# Mutating a minibinder against an HPt domain-containing protein

Target, an HPt domain-containing protein from Eubacteriales: MDKERLKAAGIDADGALERLMGSEALMARLFRKFLEDGTFAALLESVNAGEKEEALKASHTLKGMCGNLSMDRLYRLFTAQVDLMRSEDWDGAAAMMPQISAAYEEAVSAIRDCFG

Starting binder: MEIDIEDLLNFLYNASIDEIYEFFKKYPDNPIVKFKSDDGGSEFSADFEILYKFFARNFHKFDPFQREEIIKFFREELEELIKKGISKLELEPR

A model of the two together, with the target as the first chain:
């Protein structure tokens, strides 16, 4: 497992392994499952369409998934985005999407390289 | 305490998330987990003990999509034990 590749993409491999009680096999399974997940596409679509309830649901789901896998950079970004949405700052939440998309693609690339 | 692995598998295929969580609460939090074979042998696996403890106490904290994959993984590990002639899990308090 290339921990430095994951760390550069904002993924704390040691933290994820600790959360999963040292199971590298389970860790790999959950990261591969993350690659199949459609929630980020749902976030992009709902933000672009101005669908506030759907956007909040997607962002909050991504926050939880990333937190469980110690994807710390994305976790902090989704935490901030959810907070903006809940405070009715939808323009601020939407403005985060370029940064979030870049971080997401970087994390997905690292996951594919390490577990794919 | 002992769990029959085939009974556990049948339970995991049919039970809801809440039922699975409540089921494991009746067992020790941090047990020593031993394998019991059909022929009466007993052995310890540190790797499986870790997986058991994680599953029993932590799977419910994950997102629903992730939980489904964790349950599937645990079932597959149990099926592999049956293929090796292991029939029961023995749980001892630490």
């Amino acid at each position: 497992m290339d921990k430095e590749r994951l760390k550069a993409a904002g993924i704390d491999a040691d933290g994820a392994l600790e959360r999963l009680m040292g199971s590298e096999a389970l860790m790999a399974r959950l990261f591969r499952k993350f690659l199949e997940d459609g929630t980020f596409a749902a976030l992009l679509e709902s933000v672009n369409a101005g669908e506030k309830e759907e956007a909040l649901k997607a962002s909050h789901t991504l926050k939880g998934m990333c937190g469980n896998l110690s994807m710390d950079r994305l976790y902090r970004l989704f935490t901030a985005q959810v907070d903006l949405m809940r405070s009715e700052d939808w323009d601020g939440a939407a403005a985060m999407m370029p940064q979030i998309s870049a971080a997401y693609e970087e994390a997905v690339s690292a996951i594919r390289d390490c577990f794919g | 305490m002992e769990i029959d692995i085939e009974d556990l598998l049948n339970f995991l295929y049919n039970a809801s998330i809440d039922e699975i969580y409540e089921f494991f609460k009746k067992y020790p939090d941090n047990p020593i987990v031993k394998f019991k074979s059909d022929d009466g042998g007993s052995e310890f696996s540190a790797d499986f003990e870790i997986l058991y403890k994680f599953f029993a106490r932590n799977f419910h904290k994950f997102d629903p999509f992730q939980r489904e994959e964790i349950i599937k993984f645990f079932r597959e590990e149990l099926e592999e034990l049956i293929k090796k002639g292991i029939s029961k899990l023995e749980l001892e308090p630490r």

All structures and binding effects here are computational predictions, with no experimental measurements behind them.

## 1. F54W+F73A

Binder Phe54 rests against target Leu20, Met21 and Leu26, and binder Phe73 against target Ala25, Leu26 and Arg29. What follows from enlarging one and trimming the other?

Prediction: The mutant ranks below its parent, the starting binder, and has no reliable placement. Tryptophan may crowd its site, or alanine may leave a gap.

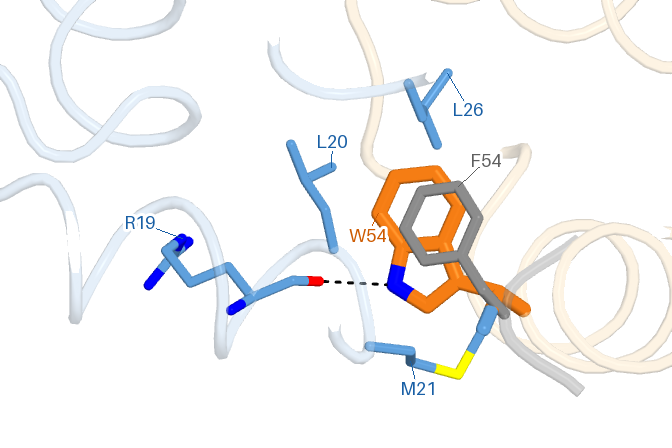
F54W near target Leu20, Met21 and Leu26, with the old side chain gray, the new one orange and target residues blue. These views use one predicted model apiece and draw its polar contacts as dashes; the text follows the consensus of the predictions, so the two can differ.

## 2. E43Y+F44P+F55I+D63S

Of these binder residues, only Asp63 steadily touches the target, at Met65. How does the mutant compare?

Prediction: It is computed to be unfavorable, and its position is uncertain. Proline lacks a backbone NH and may disrupt the strand at position 44.

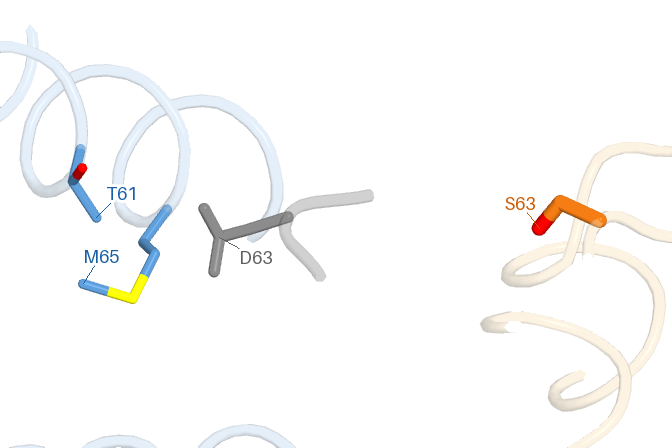
D63S near target Thr61 and Met65, with the mutant overlaid on the parent's pose.

## 3. K61D+D63H+F73Y+E76L

Binder Lys61 grazes target Asn68, Asp63 meets target Met65, and Phe73 and Glu76 both contact target Arg29, the latter through a salt bridge. What does replacing them do?

Prediction: The set is predicted to be roughly harmless, but the parent stays. Tyrosine preserves the ring, though without a dependable pose the tie is unexplained.

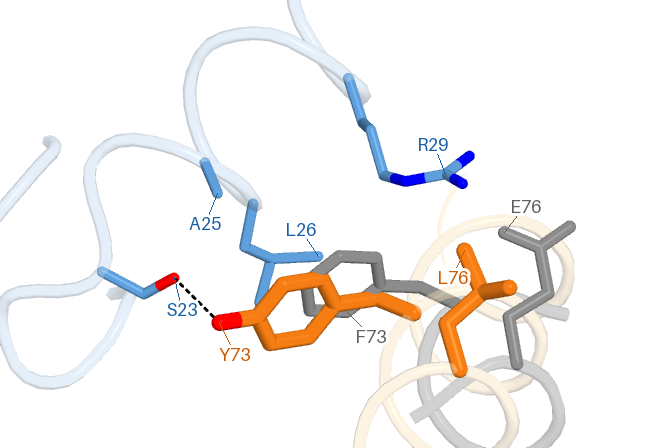
F73Y and E76L beside target Ala25, Leu26 and Arg29.

## 4. Y52F+N58Q

Neither Tyr52 nor Asn58, both in binder helix 3, has a steady target contact. Do these conservative mutations matter?

Prediction: Predicted affinity rises sharply, and this mutant becomes the parent. Gln58 reaches target Met21, Phe52 stays off the target, and binder Phe65 loses target Lys33. Glutamine's extra methylene plausibly supplies the reach, although Phe52 could help within the fold.

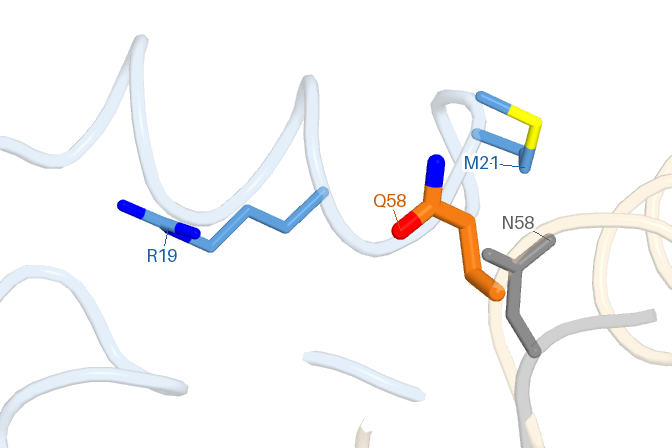
N58Q beside target Arg19 and Met21.

## 5. F54I+F62L+Q66L+F73M

Binder Phe54, Phe62 and Phe73 cover the target's Leu20, Leu26 and Leu30 between them. Binder Gln66 hydrogen-bonds to target Asn68 and the backbone of Met65. What happens with aliphatic replacements?

Prediction: The calculation strongly disfavors them and finds no trustworthy pose. Hydrophobicity alone probably cannot replace the rings' shapes, and leucine's side chain cannot make glutamine's hydrogen bonds.

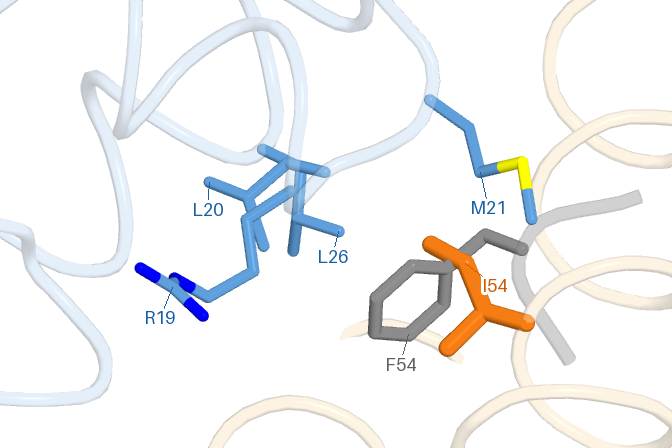
F54I near target Leu20, Met21 and Leu26.

## 6. I50R+Q58W+E69D

Binder Ile50 and Gln58 flank target Met21, while binder Glu69 forms salt bridges with target Arg29 and Lys33. How does this combination fare?

Prediction: It ranks far lower, with no settled placement. Arginine and tryptophan may crowd the target's Met21 loop, and aspartate may be too short to reach both positive charges.

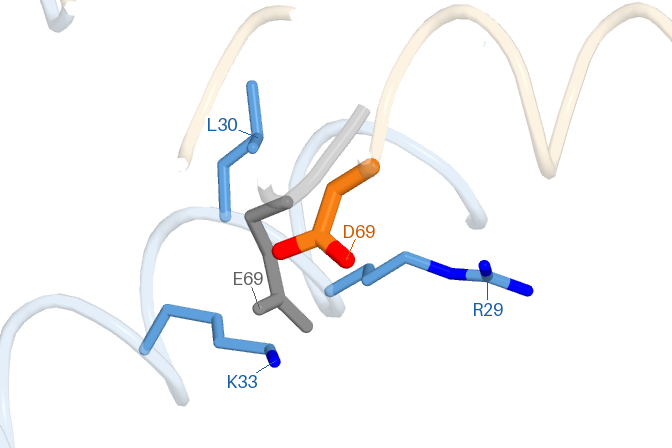
E69D among target Arg29, Leu30 and Lys33.

## 7. R57Q+D63N

Binder Arg57 lies against target Met21, and binder Asp63 against target Met65. What is the effect of neutralizing both?

Prediction: Predicted affinity falls. Gln57 only brushes Met21, Asn63 merely skims target Thr61, Gly64, Met65 and Asn68, and binder Phe62 loses target Leu30. Looser packing is a likely cause.

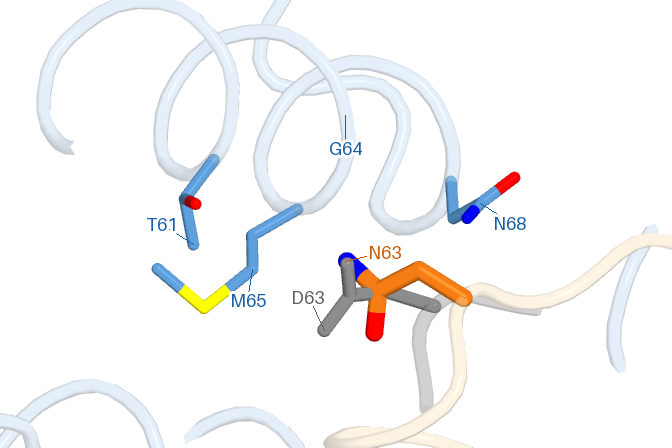
D63N near target Thr61, Gly64, Met65 and Asn68.

## 8. I50R+F65E

Binder Ile50 contacts target Met21 and Ser23, and binder Phe65 lightly touches target Asp37. What do charges do here?

Prediction: They are computed to be very unfavorable, leaving the pose unresolved. Glu65 could repel target Asp37. Both mutants containing Arg50 rank far lower, which casts suspicion on it without isolating it.

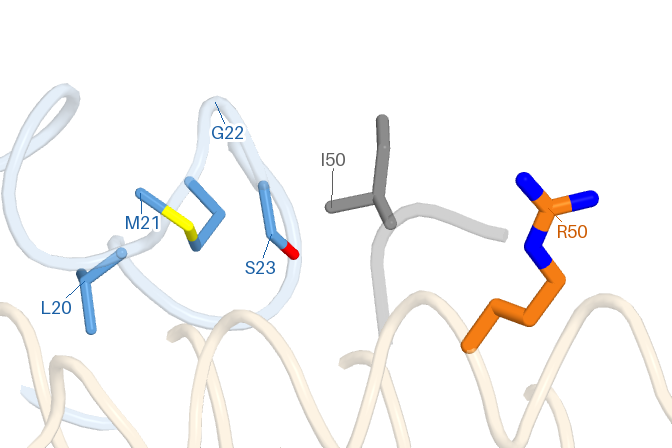
I50R near target Met21 and Ser23, with the mutant overlaid on the parent's pose.

## 9. F62I+E76I

Binder Phe62 sits against target Leu20, Leu30 and Asn68, and binder Glu76 pairs with target Arg29. How does isoleucine serve at both sites?

Prediction: The pair is predicted to be harmful. The binder adopts a different pose, where neither isoleucine steadily touches the target. Losing the ring and salt bridge together may unseat it.

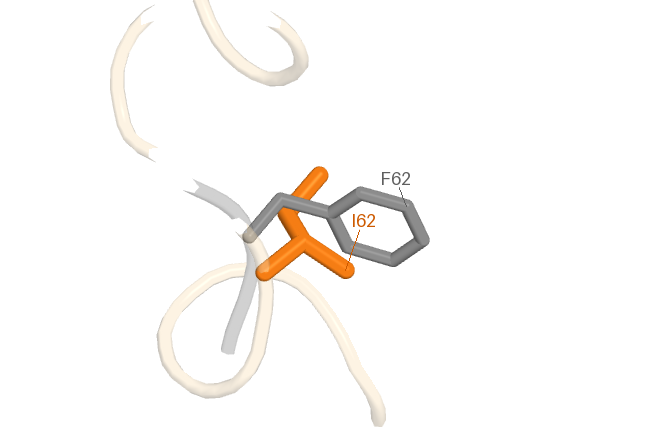
F62I with the parent overlaid on the mutant's pose, and no target residue near enough to draw.

## 10. I17D+I50N+I70V

Binder Ile17 has no steady target contact, Ile50 touches target Met21 and Ser23, and Ile70 touches target Leu26 and Leu30. Where does this mutant rank?

Prediction: It ranks higher and becomes the parent. Asp17 stays off the target, Asn50 retains Ser23, and Val70 retains both leucines. Binder Leu51 gains target Leu26, while binder Phe54 loses Met21. Slight repacking may help, but the contacts offer no clear explanation.

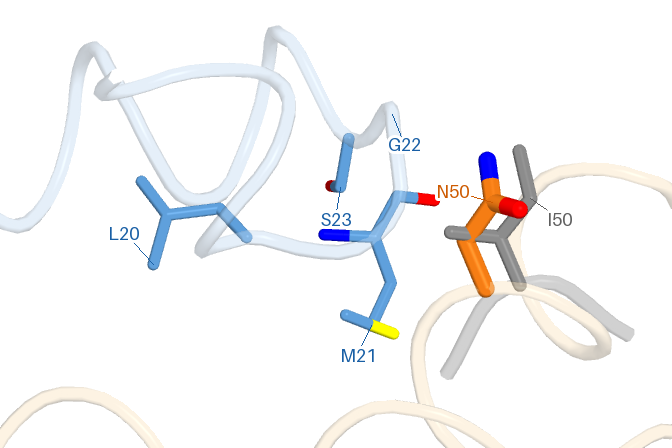
I50N beside target Met21, Gly22 and Ser23.

## 11. Y21I+K53M+D63T+E76D

Binder Tyr21 makes no steady target contact. Binder Lys53, Asp63 and Glu76 meet target Met21, Met65 and Arg29, respectively. What do these mutations bring?

Prediction: The calculation favors them, and all are carried forward. Ile21 remains off the target, and the others keep their partners. Binder Asn50 now hydrogen-bonds to target Met21's backbone, Phe54 regains that methionine, and binder Glu68 forms a salt bridge with target Lys33. Binder Leu51, Arg57 and Phe62 lose target Leu26, Met21 and Leu30, respectively. The new polar bonds may contribute, and uncharged Met53 and Thr63 may better suit the target's methionines.

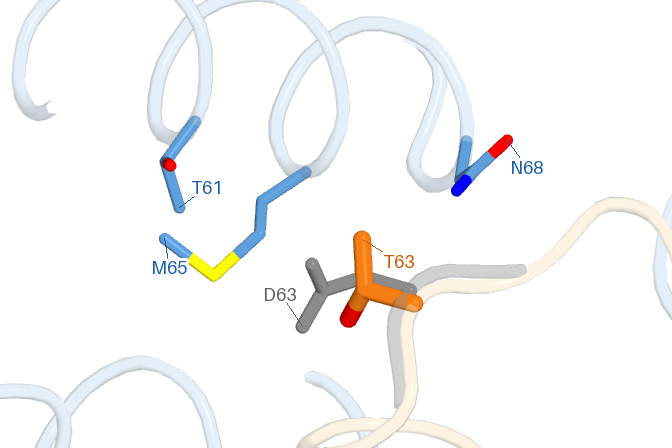
D63T near target Thr61, Met65 and Asn68.

## 12. N50D+Q58L+K61E+T63D

Binder Asn50 and Gln58 hold target Met21, Lys61 makes a backbone hydrogen bond with target Asn68, and Thr63 touches target Met65. How does a more acidic face perform?

Prediction: Predicted affinity falls steeply. Glu61 keeps the backbone bond and adds a salt bridge to target Arg19, Leu58 touches Arg19 and Met21, and Asp63 still meets Met65. However, Asp50 loses the hydrogen bond to Met21, and binder Phe54 loses that residue too. Aspartate lacks asparagine's donor NH2, which may cost more than the salt bridge returns.

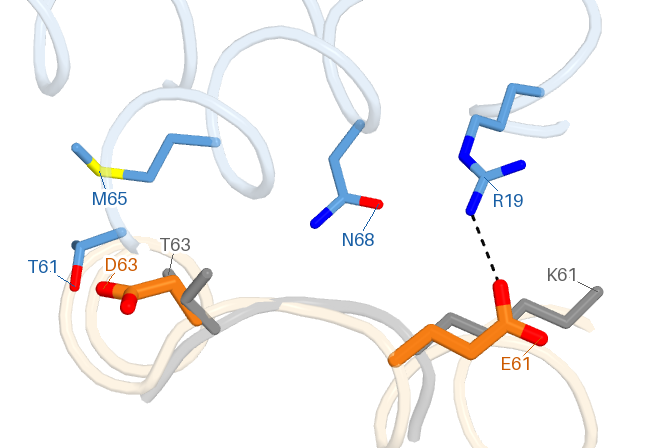
T63D and K61E near target Arg19, Met65 and Asn68.

## 13. M53F+E68Y+F73Q

Binder Met53 touches target Met21, Glu68 pairs with target Lys33, and Phe73 covers target Ala25, Leu26 and Arg29. What comes of redistributing the aromatic rings?

Prediction: The mutant is strongly disfavored by the calculation and cannot be placed reliably. Tyrosine cannot form the salt bridge, and glutamine probably covers the nonpolar patch poorly.

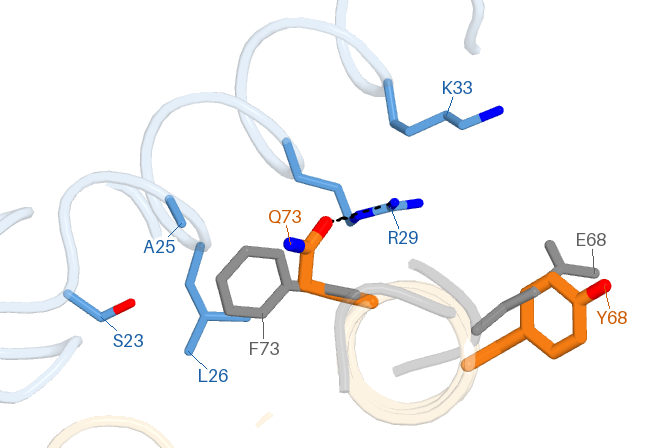
F73Q and E68Y near target Ala25, Leu26, Arg29 and Lys33.

## 14. L51M+K72E

Binder Leu51 has no steady target contact, and binder Lys72 just grazes the target's positively charged Arg29. What does this pair, with its charge reversal, do?

Prediction: It ranks lower. Glu72 forms a salt bridge with Arg29 and Met51 stays off the target, so the contacts do not explain the decline.

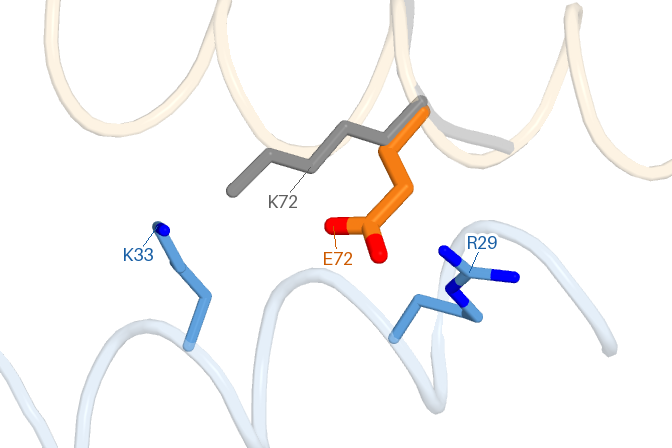
K72E beside target Arg29 and Lys33.

## 15. D29A+K72E

Binder Asp29 lies in a loop without steady target contacts. What happens when its mutation accompanies the same reversal near target Arg29?

Prediction: The combination is computed to be unfavorable. Ala29 makes no steady contact, and Glu72 only brushes Arg29. Binder Glu69 and Asp76 already serve that arginine in the parent, so another acid may add repulsion within helix 4.

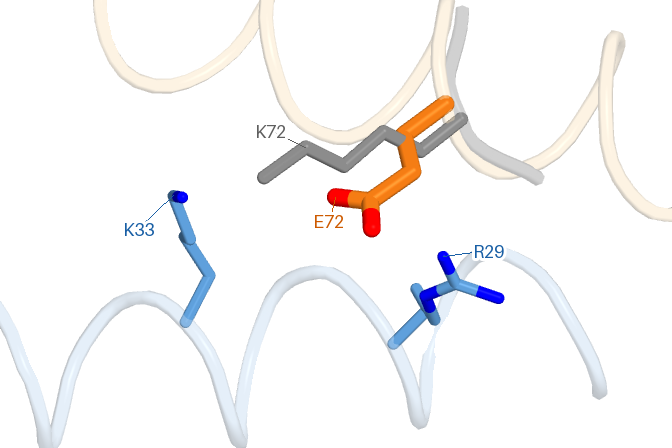
K72E near target Arg29 and Lys33.

## 16. K72E+F74Y

Binder Phe74 has no steady target contact, and Lys72 skims target Arg29. How does adding a hydroxyl combine with the reversal?

Prediction: The pair is predicted to be very harmful, with no convincing pose. The hydroxyl may disturb the binder's own packing. Every Glu72 mutant ranks lower, though each carries another mutation.

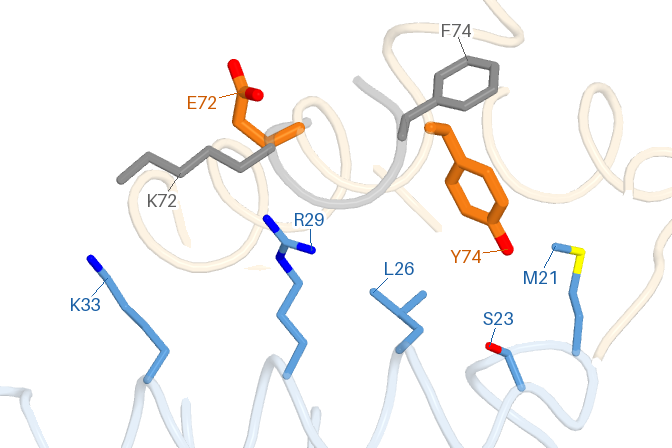
F74Y and K72E near target Leu26, Arg29 and Lys33.

## What the predictions favor

The best design is mutant 11, which ranks far above the start and has a confidently predicted interface.

Final binder: MEIDIEDLLNFLYNASDDEIIEFFKKYPDNPIVKFKSDDGGSEFSADFENLFMFFARQFHKFTPFQREEVIKFFRDELEELIKKGISKLELEPR

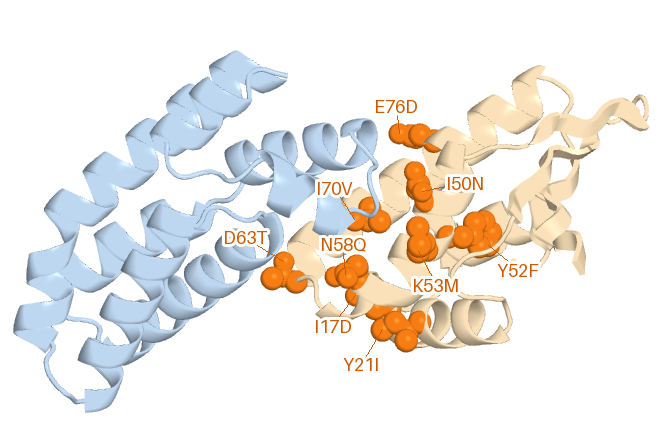
The final complex, with the target pale blue, the binder pale orange and side chains that differ from the start as orange spheres.

The predictions favor aromatic rings at binder positions 54, 62 and 73, together with Val70, over the target's Leu20, Leu26 and Leu30. Around target Met21, they favor uncharged side chains: Asn50 for a hydrogen bond to its backbone, and Met53 and Gln58 for packing. At target Met65, binder Thr63 supplies packing and Gln66 hydrogen bonds, reaching target Asn68 as well. Acids at binder positions 68, 69 and 76 complement target Lys33 and Arg29.

Most mutations come in groups, so individual lessons remain inferences. The calculations argue against nonaromatic replacements for the interface rings, a charge at binder position 50, a shorter acid at 69 and an extra acid at 72. An added salt bridge alone does not ensure higher predicted affinity.